Engineer: The target is an IclR-like helix-turn-helix domain-containing protein from Actinomycetes, with this sequence: MSLAECPPERRASLLLFGNRHKLELMAAFAQAEDGRVNLSDLAHEQGVPASVYYAPVNDLLRAGLVEKLPRQLPERRRWYRRSDSSVWPCVRALAVELSTIEVKAS

The starting design is a 67-residue minibinder: NMEKEIERIRILKEIDRLENALMKAQYKLYEMKESGKASKEEVKKQIRKIRRLERKIDIEFKKLMNV

Here is the predicted structure of the unmutated complex.
Amino acid sequence: MSLAECPPERRASLLLFGNRHKLELMAAFAQAEDGRVNLSDLAHEQGVPASVYYAPVNDLLRAGLVEKLPRQLPERRRWYRRSDSSVWPCVRALAVELSTIEVKAS
Amino acid sequence: NMEKEIERIRILKEIDRLENALMKAQYKLYEMKESGKASKEEVKKQIRKIRRLERKIDIEFKKLMNV
Repeated sequence: MSLAECPPERRASLLLFGNRHKLELMAAFAQAEDGRVNLSDLAHEQGVPASVYYAPVNDLLRAGLVEKLPRQLPERRRWYRRSDSSVWPCVRALAVELSTIEVKAS
Repeated sequence: NMEKEIERIRILKEIDRLENALMKAQYKLYEMKESGKASKEEVKKQIRKIRRLERKIDIEFKKLMNV
């Protein structure tokens, strides 16, 4: 797939953050109603293997921007939650702006 | 019960370790397919590694339910 055919959000994510999937992961956390994200569910929605989120979620954990939630048995899915941080309103604004860039580039 | 709580924590930590290994193995498979440089045998070997990790995780969850 040529650069012109690459999804604009993933191209922006690569250029800005060095990872094609970091922006969509951050946006998922910022936009989640209760701040909770499951990586397999997100991967399914985005059409990618969940493993693409491994490195970016570890970056977010190390930065203190997300946390792993304790499991709620019998559910086996791993959930992460965004922290209470002013970063998240900024991420929402960024996601909106980069979606606008996508429209203009088409 | 402190002993049961300690065992639950140990099992949960093992699940976390195995899940991290699973994610790494799945990403390697993704890269192998994207590059096209891995042989069919190397791909099959990687798939078997992933299935083994999945089975190990399932076993740990079953242990957790029995604590």

What does the site look like?

Analyst: On the target, it includes helical residues such as S51, V52, Y54 and A55, strand residues K68 and Y80, and loop residues N19, R20, H21, R71, L73, P74, E75, R76 and R78. The starting binder has no reliably predicted placement. Every structure and binding effect here is computed, not measured in a laboratory.

Engineer: Swaps are in the binder, and the start is the current lead. Does D58E+F61M+K62L make association less stable?

Analyst: Yes, predicted association becomes less stable. These helix 2 swaps lengthen an acid, remove an aromatic ring and replace a positive charge with a hydrophobic side chain. Neither version docks convincingly, so contacts cannot explain the loss.

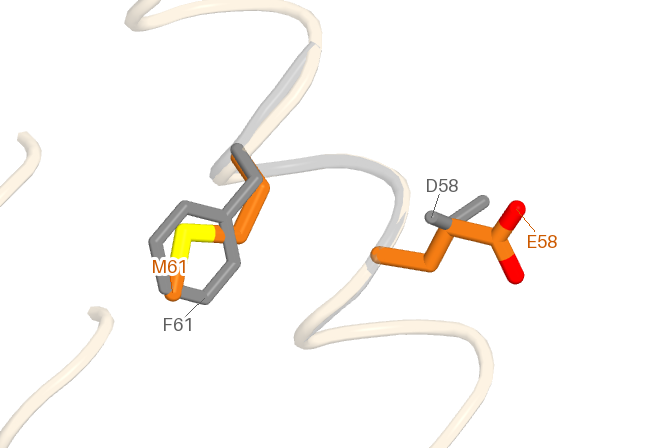
F61M and D58E, with the old binder laid onto the new pose and no target residue near enough to draw; close-ups show old side chains in gray, new ones in orange and target residues in blue. In every panel, a dashed line is a polar contact in that particular model; the discussion ignores those that don't recur across predictions.

Engineer: Is L12F+N20H+D58M an upgrade or a downgrade?

Analyst: A predicted downgrade. Helix 1 gains rings at 12 and 20, and helix 2 loses an acid. The placement stays uncertain, and no swap can be singled out.

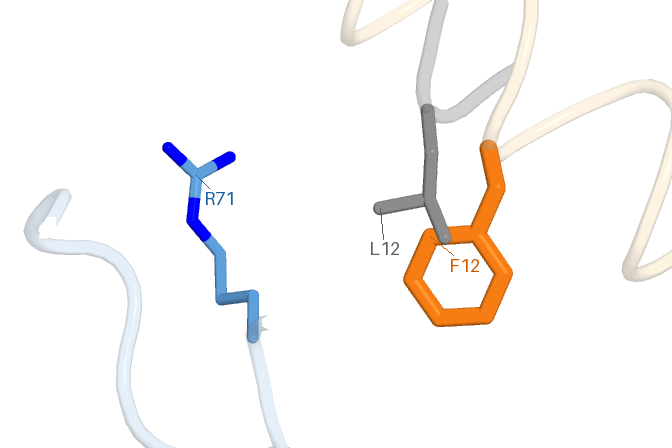
L12F, shown with target R71.

Engineer: Does E19D+N20Y+F61N lose affinity?

Analyst: Yes, predicted affinity falls. The acid at 19 shortens, 20 becomes aromatic, and 61 turns small and polar. There is still no dependable interface to interpret.

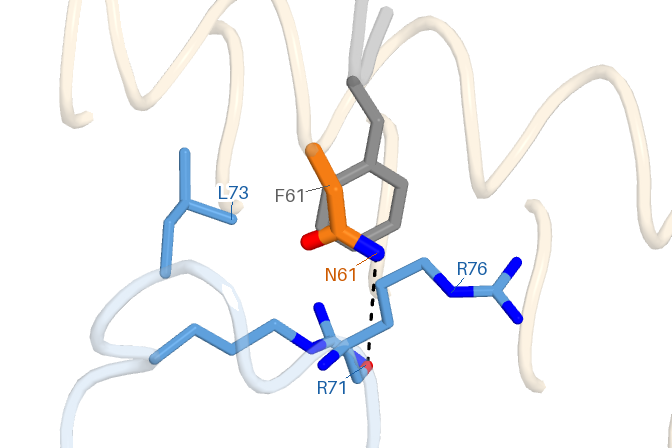
F61N, shown with target R71, L73 and R76.

Engineer: Would F61A alone be a gain or a loss?

Analyst: A loss in modelled binding. Alanine cuts the side chain back to a methyl group. The ring may offer useful surface, but neither version has trustworthy contacts to show it.

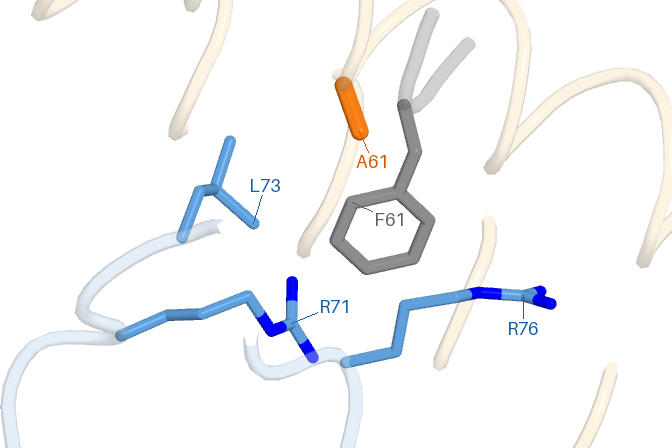
F61A, shown with target R71, L73 and R76.

Engineer: E19P+K24Y+Q26R: keep or toss?

Analyst: Toss; predicted binding worsens. All are in helix 1, where proline could disrupt backbone hydrogen bonding. That is only a guess, with several swaps together and no settled docking.

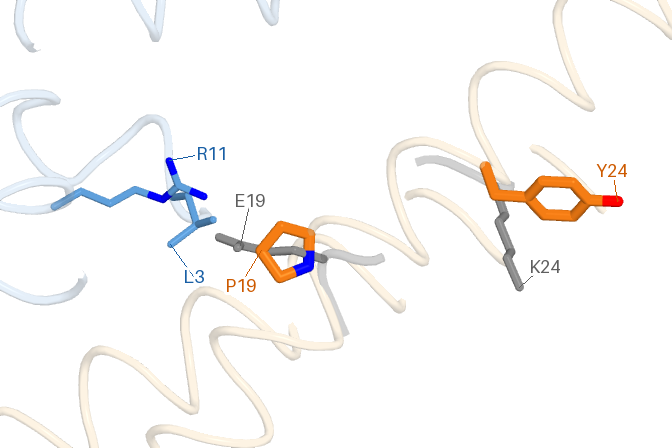
E19P and K24Y, with the old binder laid onto the new pose and target L3 and R11 drawn.

Engineer: Does F61Y destabilize the association?

Analyst: Yes, the complex is predicted to be less stable. Tyrosine keeps the ring and adds a hydroxyl, but the binder still finds no clear position, leaving the decline unexplained.

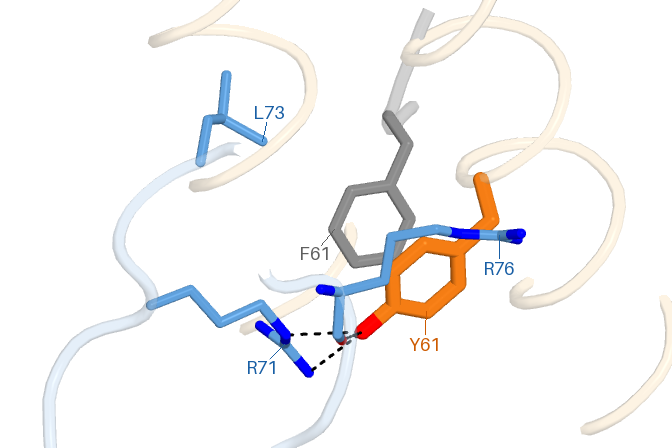
F61Y, shown with target R71, L73 and R76.

Engineer: Upgrade or downgrade for D16L+E19T+Y27F?

Analyst: A downgrade, by prediction. Helix 1 gives up two acids and a hydroxyl, becoming more hydrophobic. No reliable contacts appear to say which change matters.

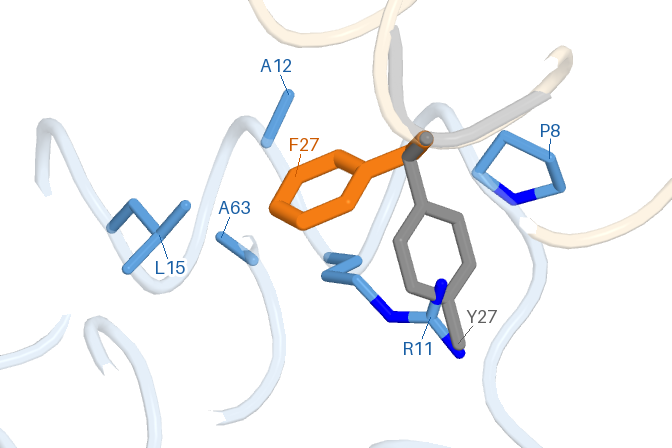
Y27F, with the old binder laid onto the new pose and target P8, R11, A12, L15 and A63 drawn.

Engineer: Does the E19M mutant lose affinity?

Analyst: Yes, computed affinity drops. Methionine keeps a long side chain but removes the charge, which might matter near an arginine-rich site. Docking is too uncertain to confirm that, and the start remains the current lead.

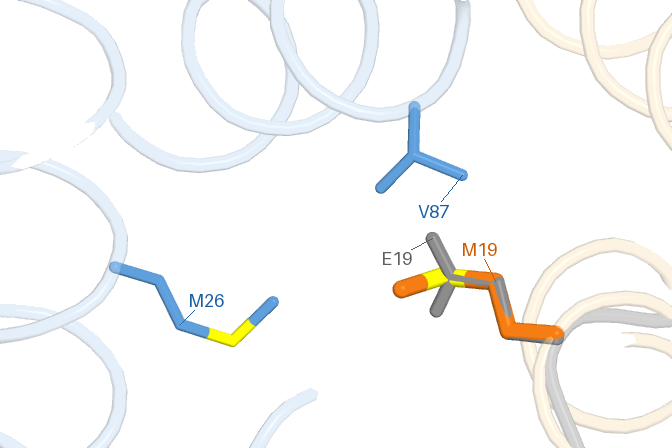
E19M, with the old binder laid onto the new pose and target M26 and V87 drawn.

Engineer: Would F61W be a gain or a loss?

Analyst: A predicted gain, and it becomes the current lead. Where F61 had no dependable contacts, the binder now takes a defined position, with W61 resting against target R71, L73 and R76. Tryptophan's broad indole can cover both a leucine and the long stems of arginines. Since phenylalanine, tyrosine and alanine all do less well, I infer that this loop favors a large ring surface, beyond aromatic character alone.

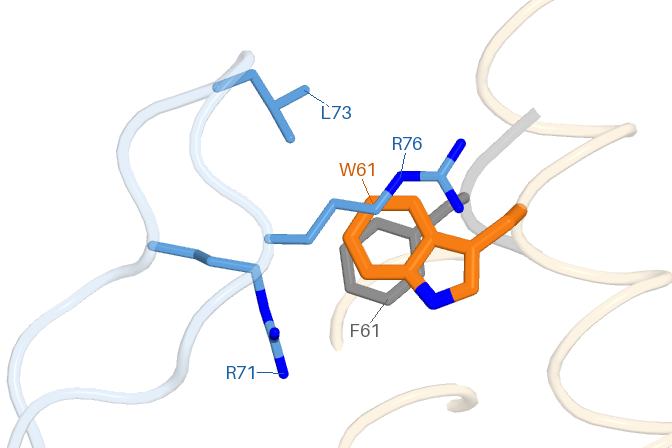
F61W, shown with target R71, L73 and R76.

Engineer: With W61 in place, Y30F: keep or toss?

Analyst: Toss; modelled binding worsens. Binder Y30, on helix 1, lies against target V52, and with phenylalanine the docking becomes uncertain. Only the hydroxyl is removed, so it seems to matter, though the V52 contact doesn't explain why.

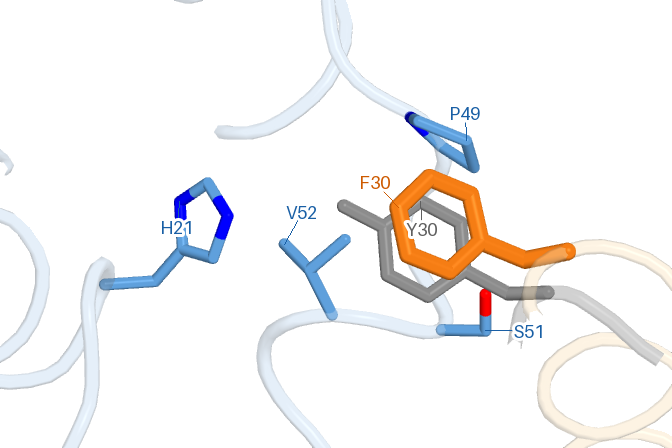
Y30F, shown with target H21, P49, S51 and V52.

Engineer: Does Q26S make association less stable?

Analyst: Yes, predicted stability falls. Binder Q26 only grazes target S51, yet shortening it to serine leaves no clear placement. So light a contact hardly explains that; this lead's docking may simply be fragile.

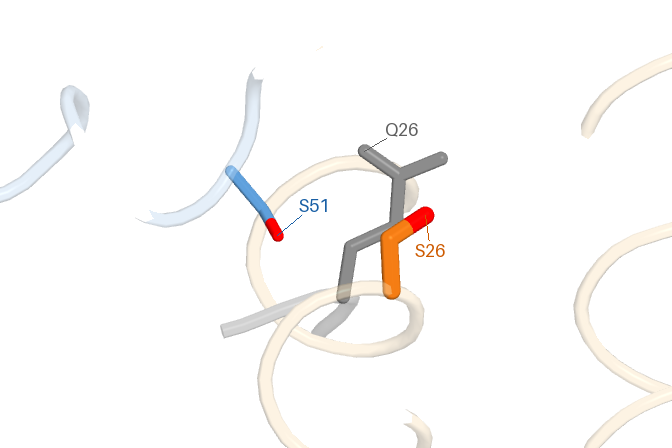
Q26S, shown with target S51.

Engineer: Is E19Q an upgrade or a downgrade?

Analyst: A large predicted downgrade. Binder E19 forms a salt bridge with target R71, and the mutant no longer docks reliably. Glutamine is nearly the same shape but neutral, which points to the negative charge as what counts. That also fits the earlier loss with methionine.

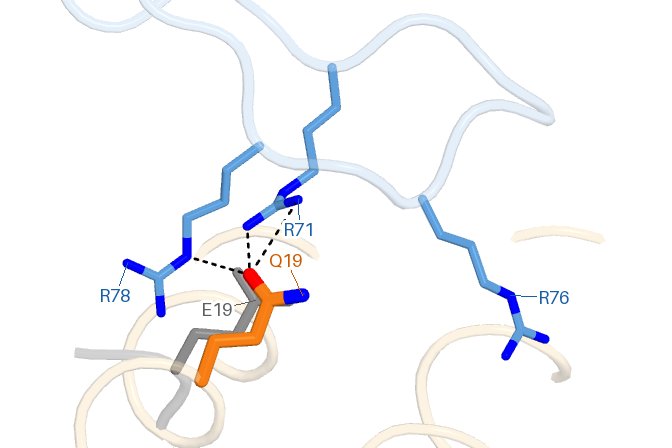
E19Q, shown with target R71, R76 and R78.

Engineer: Does D16W+E19W+M65E lose affinity?

Analyst: Yes, predicted affinity falls sharply. In the current lead, D16 pairs with target R71 and R78, E19 pairs with R71, and M65 brushes R76. The mutant has no convincing placement. Replacing both acids with bulky neutral rings probably costs those charge pairs, though the swaps' shares can't be separated.

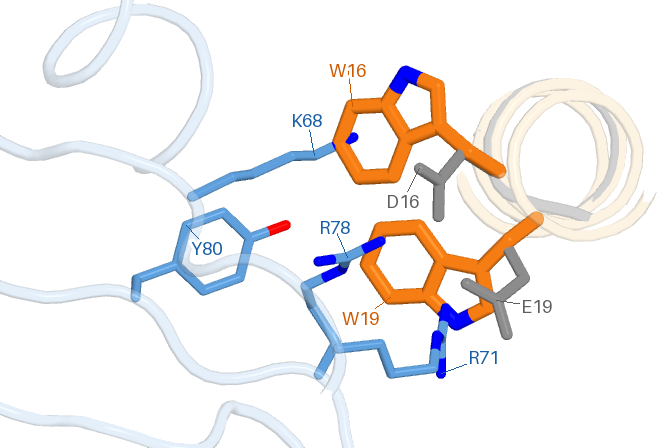
D16W and E19W, with the mutant laid onto the earlier design's pose and target K68, R71, R78 and Y80 drawn.

Engineer: Would L22Y be a gain or a loss?

Analyst: A large predicted gain, so F61W+L22Y is now the current lead. Binder L22, on helix 1, has no consistent target contact, whereas Y22 just reaches target Y54. Binder Y27 also gains a hydrogen bond to target N19. The direct touch is light for such an effect, so the longer aromatic side chain may help by settling the whole helix against the target.

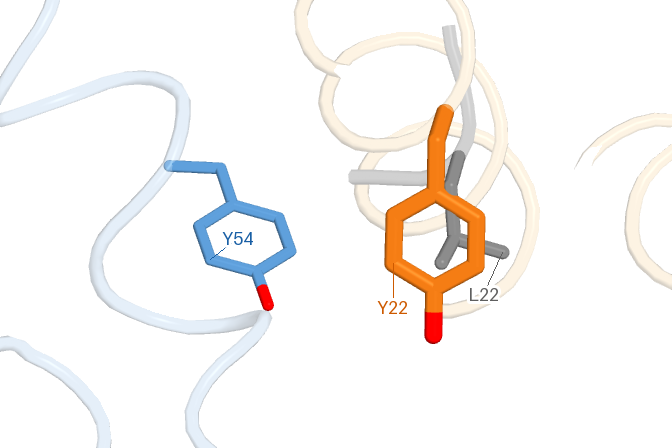
L22Y, shown with target Y54.

Engineer: And Y30F on this lead: keep or toss?

Analyst: Toss; predicted binding gets much worse. Y30 again sits against target V52, and F30 again leaves the docking unresolved. Losing in both backgrounds strengthens the case for the hydroxyl, although no steady hydrogen bond identifies its role.

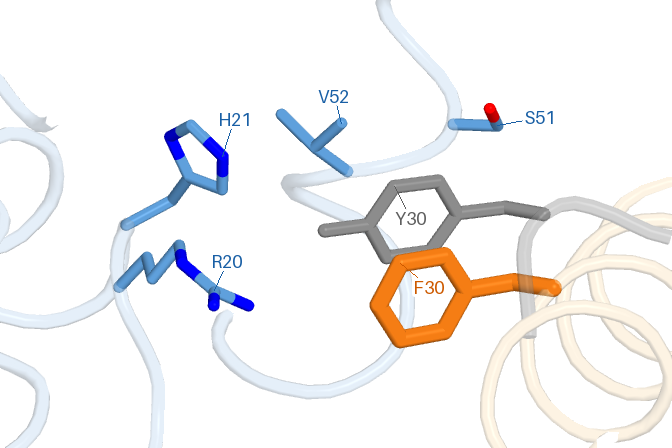
Y30F, shown with target R20, H21, S51 and V52.

Engineer: Does Q26S+I57F+N66A make association less stable?

Analyst: No, predicted association becomes more stable, and all three swaps carry forward. On helix 2, I57 has no lasting contact, but F57 lies against target R76, plausibly because a flat ring suits arginine. Position 26 contacts target Y54 as either glutamine or serine, and 66 makes no steady contact either way. Elsewhere, binder E19 adds packing and a salt bridge with target R78, and Y22 now rests properly against Y54.

F57 is a tempting explanation, but no mutant isolates it. Q26S lost alone in an earlier background, so here it could be helpful, neutral or outweighed.

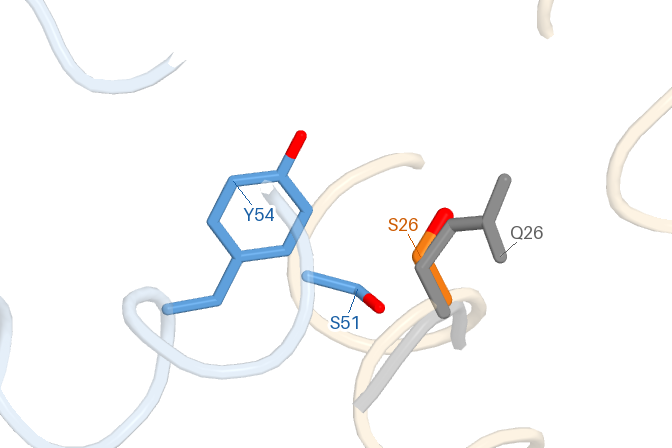
Q26S, shown with target S51 and Y54.

Engineer: Which design comes out best overall?

Analyst: The one carrying L22Y+Q26S+I57F+F61W+N66A, predicted to bind far better than the start and with a confidently modelled interface. Its sequence is: NMEKEIERIRILKEIDRLENAYMKASYKLYEMKESGKASKEEVKKQIRKIRRLERKFDIEWKKLMAV

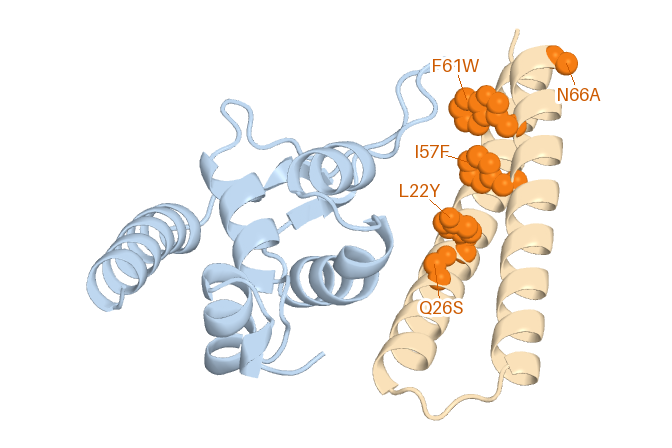
The whole final complex, with the target in pale blue, the binder in pale orange and side chains that differ from the start as orange spheres.

Engineer: What does this target want from a binder?

Analyst: The predictions favor acids facing its basic residues. Binder D16 pairs with target K68 and R78, E19 with R71 and R78, E34 with R20, and D58 with R76. The evidence is clearest at 19, where even glutamine is a poor substitute.

They also favor broad hydrophobic cover for the target's loop. Binder W61 lies against R71, L73, E75 and R76, flanked by F57 on R76, L64 on L73, and M65 on L73 and P74. Only tryptophan's contribution is tested on its own.

At the target's helical patch, they favor tyrosines. Binder Y22 meets Y54 alongside M23 and S26, and Y30 meets V52. Binder Y27 covers V52, Y54 and A55 while hydrogen bonding to target N19.

The predictions argue against neutralizing binder E19, replacing the acids at 16 and 19 with bulky rings, using a smaller side chain than tryptophan at 61, or removing the hydroxyl from Y30.